# Substitutions in a minibinder against BolA

An arginine projects from a helix of the BolA protein, in a site that runs from that helix across to the edge of a β-strand. The starting design, an 82-residue minibinder, surrounds the arginine with two tyrosines and a glutamate and lays its own fourth strand along that edge. All structures and binding effects here come from computation rather than measurement.

Target sequence: MASRGMSTVASRANRIRAKLQSTLEASALEIEDVSHQHAGHAAMRGNTSGETHFNLKIVSSKFEGQNLVKRHRMVYDLLADELQSGLHALSINAKTPQEVAPK

Starting binder: MSEKDKEALRALQDIMEEYKRTGEGRNAKVTLKVLKGGRWVFKLREGEDEYFFLAKVDGDKLLKLEIITRSFAEELKREFPQ

Predicted complex (target, then binder):
Amino acid sequence: MASRGMSTVASRANRIRAKLQSTLEASALEIEDVSHQHAGHAAMRGNTSGETHFNLKIVSSKFEGQNLVKRHRMVYDLLADELQSGLHALSINAKTPQEVAPK
Amino acid sequence: MSEKDKEALRALQDIMEEYKRTGEGRNAKVTLKVLKGGRWVFKLREGEDEYFFLAKVDGDKLLKLEIITRSFAEELKREFPQ
């Protein structure tokens, strides 16, 4: 790729990973760009780079004691700048280590 | 409203009431709107903060909960008339 000099701008996926890892200290974190499944929405007009829709799978002990809505708020608050600058939707699977442990 | 939509509404209301029982959620105001295909948009308002979610349900089971922007919520309402 001829993207010399572009290393000064981290991708949205990389920024999301860093924010989630640093604050939620996730023991498991999966980030999938699924923007291609949502192309053609009016809000996406003129956006050709993708990185507008992500599936997030987050396992973090910080979610312990927090209900589903609170967990989503925690993620929203961490990623508010992204939501204001082109991130359109996040599908979030937010669990504690205990919730994903074998029964 | 279908039987599955009634079950979904109850399940989403239970989730919201659980959230409201917390100290942080005590004054939360929630609005729910059903879309086609078992999808629901809900808005959560807490003081100056507004949060928009898209929920996909099957019967009383929440399959997926997404954080969305206000503009996306408005787009969804235009694509799925009531």
């Amino acid at each position: 790729m001829a993207s010399r000099g572009m290393s000064t701008v981290a991708s949205r996926a990389n920024r999301i990973r860093a924010k989630l890892q640093s604050t939620l200290e996730a023991s498991a974190l999966e980030i999938e760009d699924v923007s291609h499944q949502h192309a053609g929405h009016a809000a996406m007009r003129g956006n050709t780079s993708g990185e507008t829709h992500f599936n997030l799978k987050i396992v973090s002990s910080k979610f312990e004691g927090q209900n589903l809505v609170k967990r989503h708020r925690m993620v929203y608050d961490l990623l508010a700048d992204e939501l204001q600058s082109g991130l359109h939707a996040l599908s979030i699977n937010a669990k504690t280590p205990q919730e994903v442990a074998p029964k | 409203m279908s039987e599955k939509d009634k079950e979904a509404l109850r399940a989403l209301q239970d989730i919201m009431e659980e959230y409201k029982r917390t100290g942080e959620g005590r004054n939360a105001k929630v609005t729910l709107k059903v879309l086609k295909g078992g999808r629901w948009v809900f808005k959560l308002r807490e003081g100056e903060d507004e949060y928009f979610f898209l929920a996909k349900v099957d019967g009383d089971k929440l399959l997926k909960l997404e954080i969305i922007t206000r503009s996306f919520a408005e787009e969804l309402k235009r694509e799925f008339p009531q």

Each mutant is compared with the baseline, meaning the best design so far. Substitutions are always in the binder.

## E50→K + E66→I

Binder E50 grazes target Y76, while E66 rests on target L90 and S91. Engineered into the baseline, the pair is predicted to loosen binding greatly. No reliable pose emerges, so contacts cannot explain the loss or assign it to either substitution.

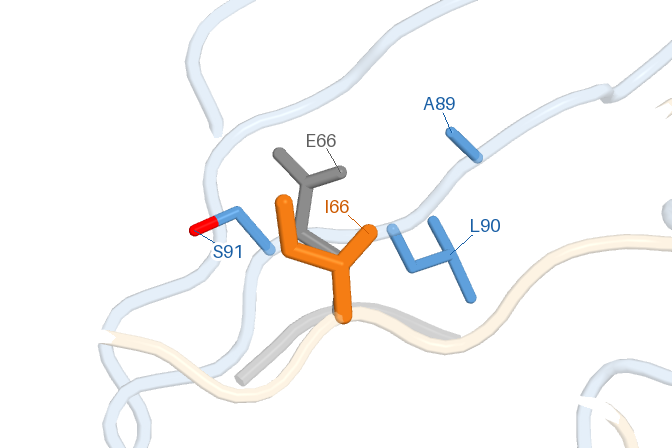
E66→I beside target A89, L90 and S91, with the old side chain gray, the new one orange and target residues blue. The close-ups each come from a single predicted structure, whose polar contacts are dashed; the text counts only contacts that most of the models share.

## Y51→E + I67→F

Binder Y51 hydrogen-bonds to target R73 and D77, and I67 nestles among target H72, V75, Y76, L83 and I92. The sequence containing both substitutions is predicted to bind far more loosely. E51 forms a salt bridge with target R73, but the pose shifts and F67 reaches only H72 and I92. The ring may be too bulky for this pocket.

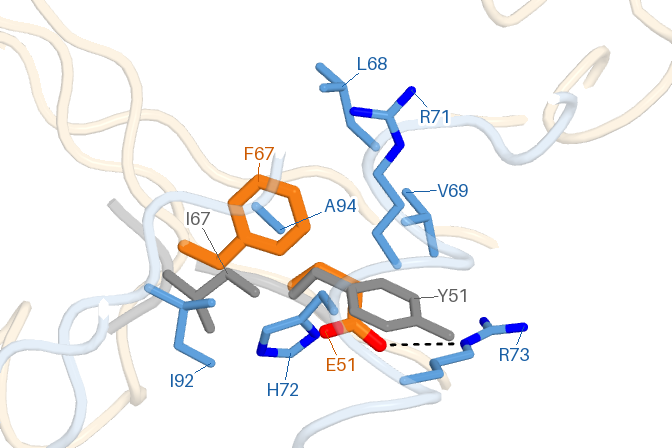
Y51→E + I67→F near target H72, R73 and I92, with the old binder overlaid on the new pose.

## Y19→T

In the binder's first helix, Y19 lies across target N67, V69, K70 and R73, hydrogen-bonding to the arginine. When introduced here, threonine impairs predicted binding. T19 only brushes that surface, probably because it is too short to span it.

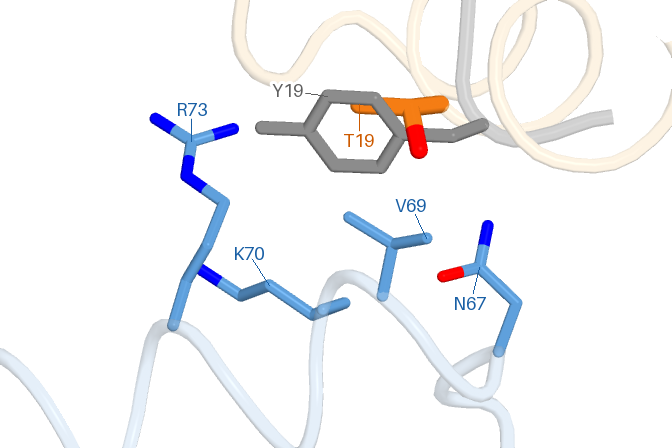
Y19→T with target N67, V69, K70 and R73.

## Y19→W + E46→D

Binder Y19 and E46 both hold target R73, by a hydrogen bond and a salt bridge respectively. Built into the baseline, these substitutions sharply loosen modelled binding. D46 keeps the bridge, but W19 contacts only target V69. Tryptophan seems unable to reproduce tyrosine's fit, though the shorter acid may contribute.

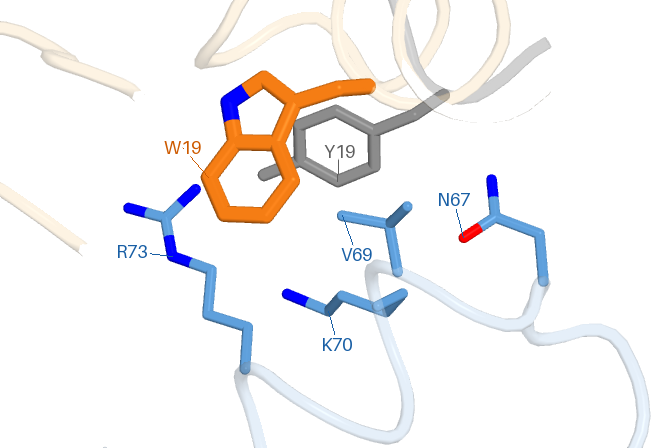
Y19→W facing target N67, V69, K70 and R73.

## L65→Q + I68→K

On the binder's fourth strand, L65 sits against target L68 and H72, and I68 against target A89. The mutant is expected to bind much more loosely. It has no dependable pose, plausibly because two hydrophobic contacts turn polar at once.

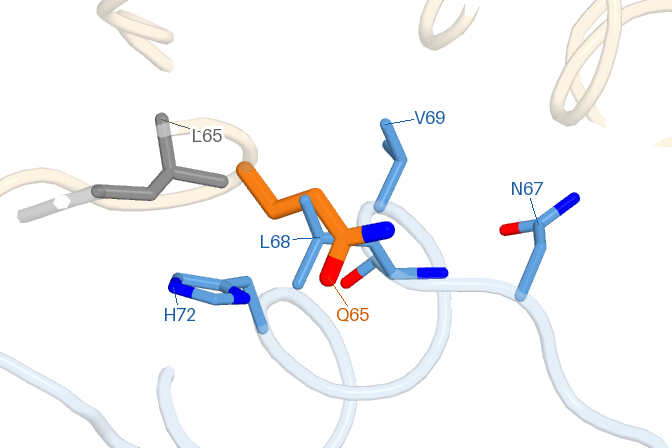
L65→Q, overlaid on the earlier pose, near target L68, V69 and H72.

## L65→Q + T69→M

The same substitution opposite target L68 and H72 now comes with one at binder T69, a loop residue whose backbone pairs with target H88. Together they severely impair computed binding. Again the binder cannot be placed with confidence. Glutamine is the shared suspect, but neither mutant isolates it.

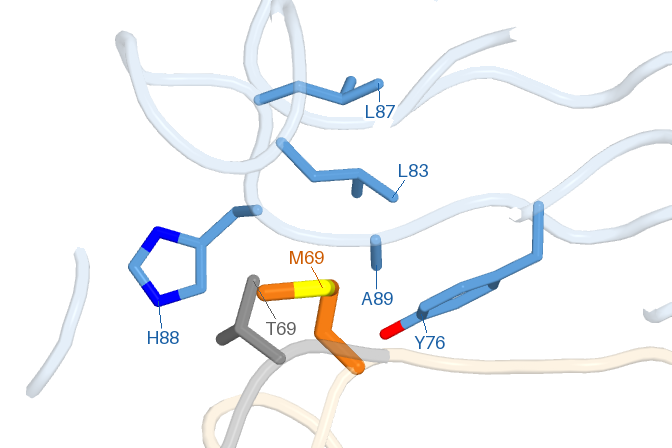
T69→M near target L83, L87 and H88.

## L63→I + F72→Y

Binder L63 has no steady target contact, while F72, in the second helix, touches target A89. Added to the baseline, the pair loosens predicted binding. Y72 gains a hydrogen bond to target H41 and contacts with H53 and H88, yet the binder loses contacts at target R73 and V75. Gains at the rim may come at the center's expense.

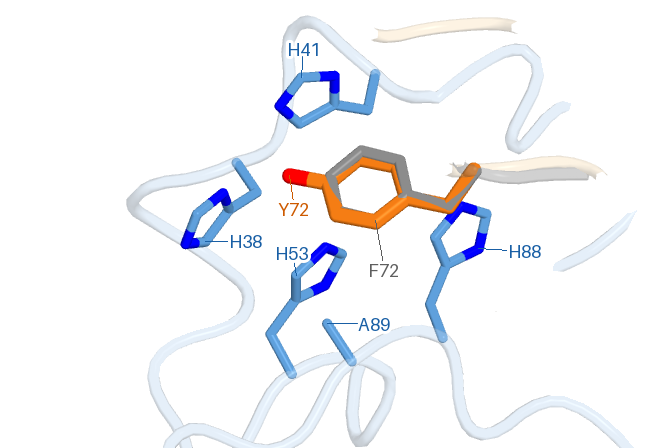
F72→Y among target H41, H53, H88 and A89.

## F53→N + I67→T

Binder F53 leans on target H72, and I67 fills the adjoining pocket. The sequence carrying both substitutions is predicted to bind far more weakly. No trustworthy pose remains. Smaller polar side chains would presumably leave this hydrophobic surface poorly covered.

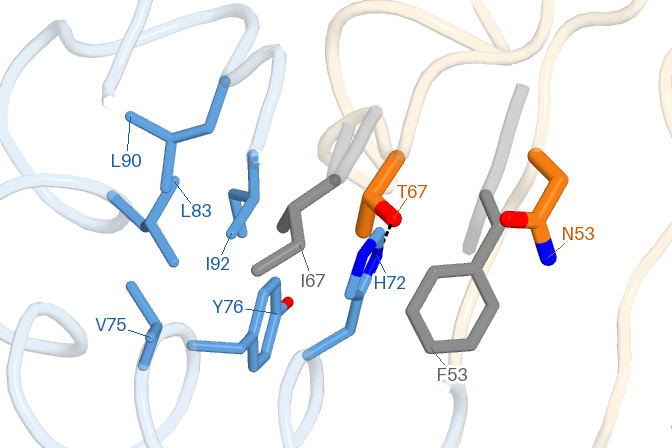
F53→N + I67→T with target H72, V75, Y76 and I92.

## F53→Y

This substitution adds a hydroxyl to the binder ring that meets target H72. On its own, it greatly impairs modelled binding. The pose shifts, Y53 hardly reaches the target, and both the salt bridge to target K70 and a hydrogen bond to H72 disappear. The position probably has little tolerance for a polar group.

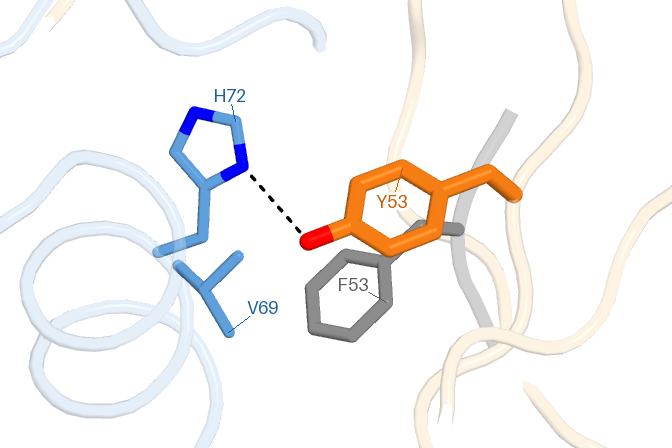
F53→Y beside target V69 and H72.

## E75→H

Binder E75, in the second helix, rests against target H41. Placed in the baseline, histidine is predicted to loosen binding. H75 still touches H41, and elsewhere a contact with target R73 is traded for one with L90. These changes do not clearly explain the result.

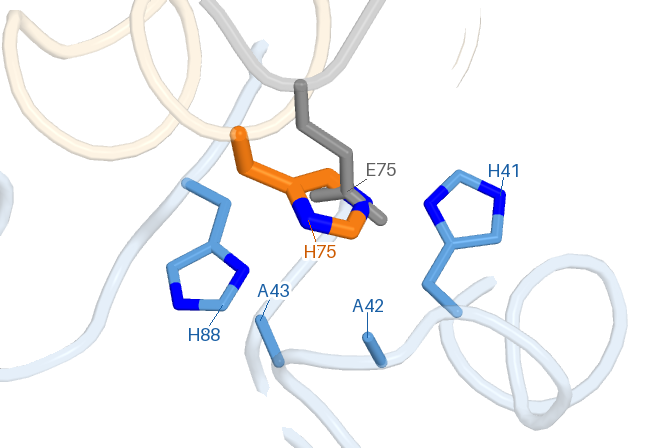
E75→H near target H41, A42, A43 and H88.

## T69→S

Binder T69 touches target H88 and shares a backbone hydrogen bond with it. The sequence containing serine is predicted to bind more tightly and becomes the baseline. S69 keeps the backbone bond and meets target L83, while binder I67 adds packing against target L90. Removing a methyl group may let this segment settle closer.

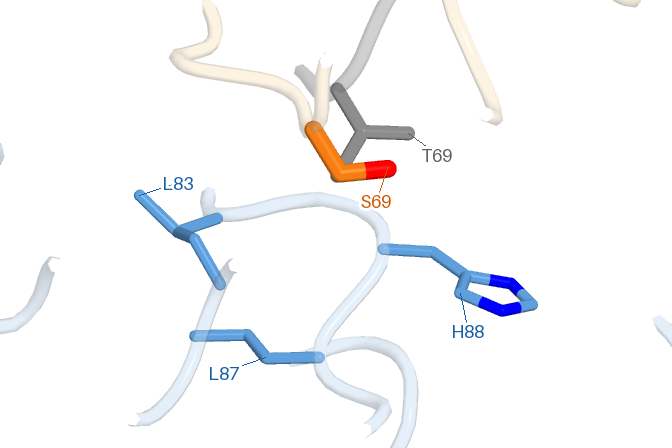
T69→S beside target L83, L87 and H88.

## E24→W + E66→Y

Binder loop residue E24 forms a salt bridge with target K70, and E66 lies on target L90 and S91. Introduced together, the aromatics strongly impair predicted binding. W24 moves to target V69 and R73, Y66 retains only S91, and binder Y19 loses its bond to R73. Tryptophan may crowd the tyrosine as well as removing a charge pair.

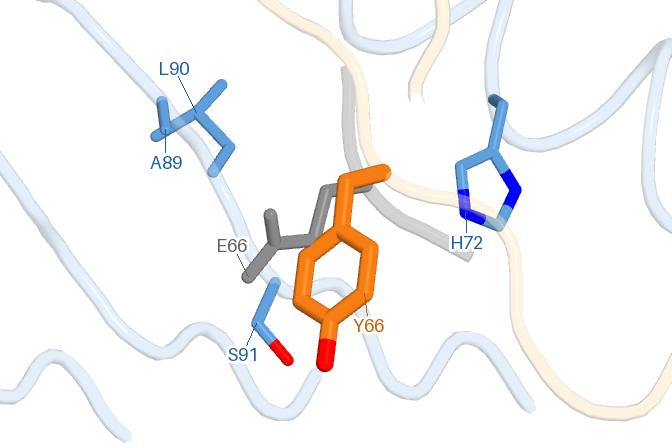
E66→Y with target H72, A89, L90 and S91.

## E46→R + L65→S

Binder E46 pairs with target R73, while L65 covers target L68 and H72. Engineered into the baseline, these substitutions drastically loosen computed binding. There is no reliable pose to inspect, but repulsion between arginines and lost leucine packing are both plausible causes.

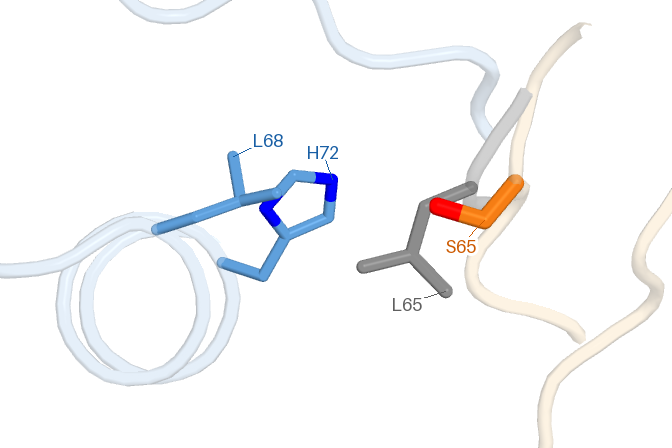
L65→S opposite target L68 and H72.

## I15→L + E79→V

In the binder's helices, I15 skims target V69 and E79 makes no lasting contact. This mutant is expected to bind more tightly, and both substitutions carry forward. L15 now packs against V69, while V79 has no steady contact at this stage. Leucine's different branching may improve the fit, although its effect is not isolated.

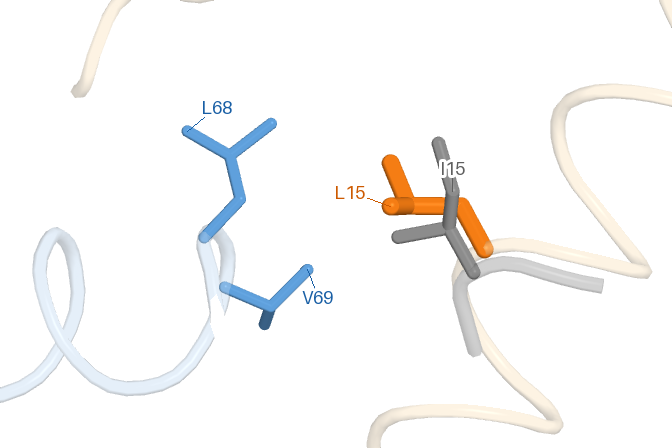
I15→L beside target L68 and V69.

## Y19→D

In the current baseline, binder Y19 touches target V69 and K70 and hydrogen-bonds to R73. When introduced here, aspartate impairs predicted binding. D19 keeps V69 and forms a salt bridge with R73, but loses K70. A matching charge apparently cannot replace tyrosine's shape and reach.

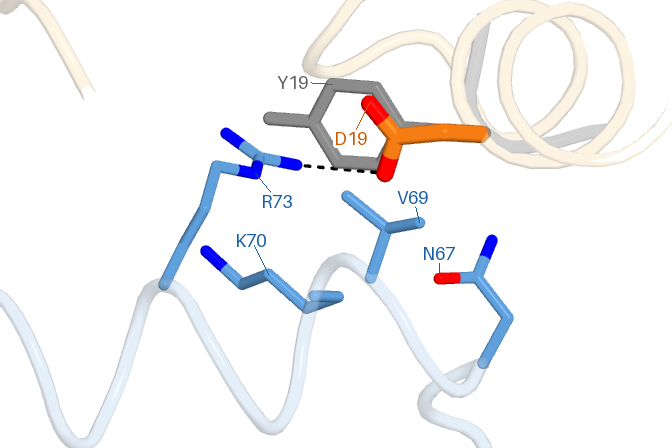
Y19→D with target N67, V69, K70 and R73.

## E24→L + E66→Q

Binder E24 supplies the salt bridge to target K70, and E66 contacts target L90 and S91. Built into the baseline, the pair loosens modelled binding. Q66 keeps its packing and adds a hydrogen bond to S91, whereas L24 only grazes target K70 and R73. The lost bridge seems the likelier cause.

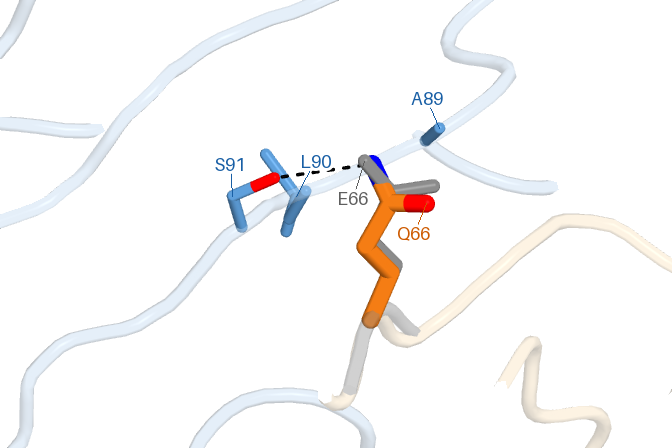
E66→Q along target A89, L90 and S91.

## E50→M + F52→Y

Both residues lie on the binder's third strand and only brush target Y76. The mutant is predicted to bind about as tightly as the baseline, and neither substitution is kept. M50 remains marginal, while Y52 gains a backbone hydrogen bond with Y76. These side chains probably matter little to the interface.

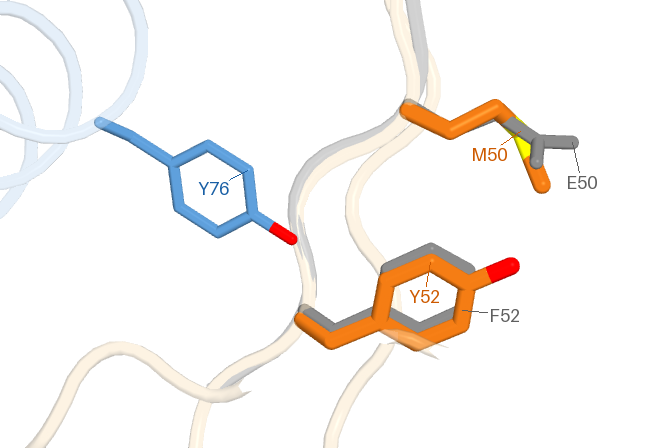
E50→M + F52→Y near target Y76.

## L65→N

Binder L65 packs against target L68 and H72, with a backbone hydrogen bond to the latter. Introduced alone, asparagine severely impairs computed binding. N65 scarcely meets H72, and binder L15 and Y19 lose contacts too. Leucine likely helps seat the whole interface, consistent with the earlier glutamine and serine mutants.

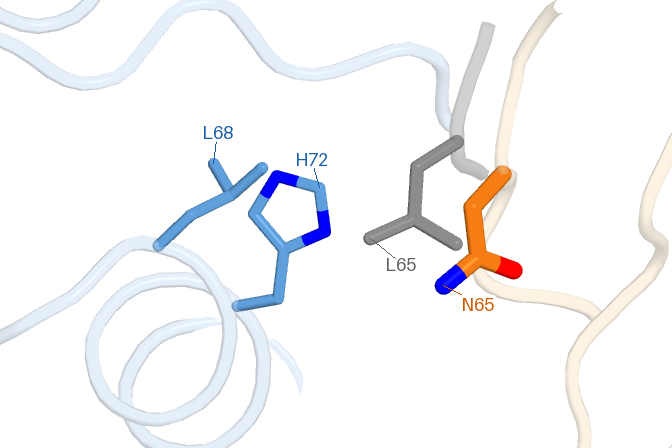
L65→N opposite target L68 and H72.

## F42→A + L44→I

On the binder's second strand, F42 has no steady target contact and L44 now just skims target V69. Engineered into the baseline, the pair tightens predicted binding and is kept. Contacts are essentially unchanged, so they do not explain the gain.

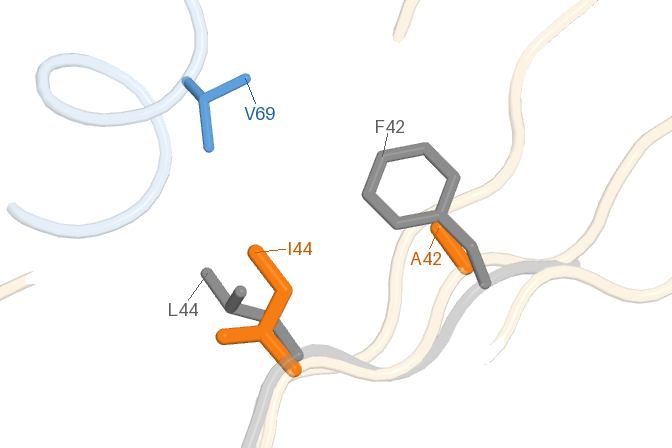
F42→A + L44→I near target V69.

## What the predictions favor against BolA

The best design carries I15→L + F42→A + L44→I + T69→S + E79→V. It is predicted to bind far better than the start, with a confidently modelled interface in which binder V79 now touches target H41.

Final binder: MSEKDKEALRALQDLMEEYKRTGEGRNAKVTLKVLKGGRWVAKIREGEDEYFFLAKVDGDKLLKLEIISRSFAEELKRVFPQ

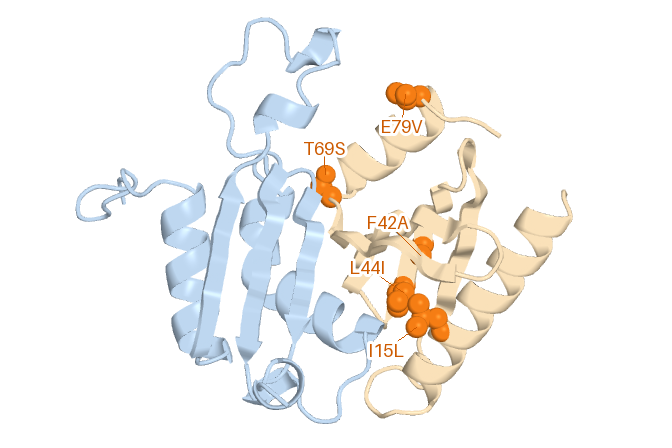
The final complex, with the target pale blue, the binder pale orange and side chains that differ from the start as orange spheres.

The predictions favor a hydrophobic center around target H72, made of binder F53, L65 and I67. Single substitutions support phenylalanine at 53 and leucine at 65, while the case for isoleucine at 67 rests on its contacts and on double mutants. Alongside, the backbones of binder residues 67 and 69 pair with target L90 and H88, with serine preferred over threonine at 69.

Around target R73 and K70, the favored partners are tyrosines and acids: binder Y19, Y51, E24 and E46. The evidence is clearest for Y19, where both a small polar residue and an acid fall short. Binder L15 and M16 cover the neighboring target V69, and glutamate is preferred over histidine at binder position 75, opposite target H41.

The models argue against polar groups in the center and, less directly, against oversized rings or removing the acids that face the target's positive charges. An extra hydrogen bond or salt bridge does not ensure tighter predicted binding. The favored substitutions leave the central side chains intact and adjust the residues around them.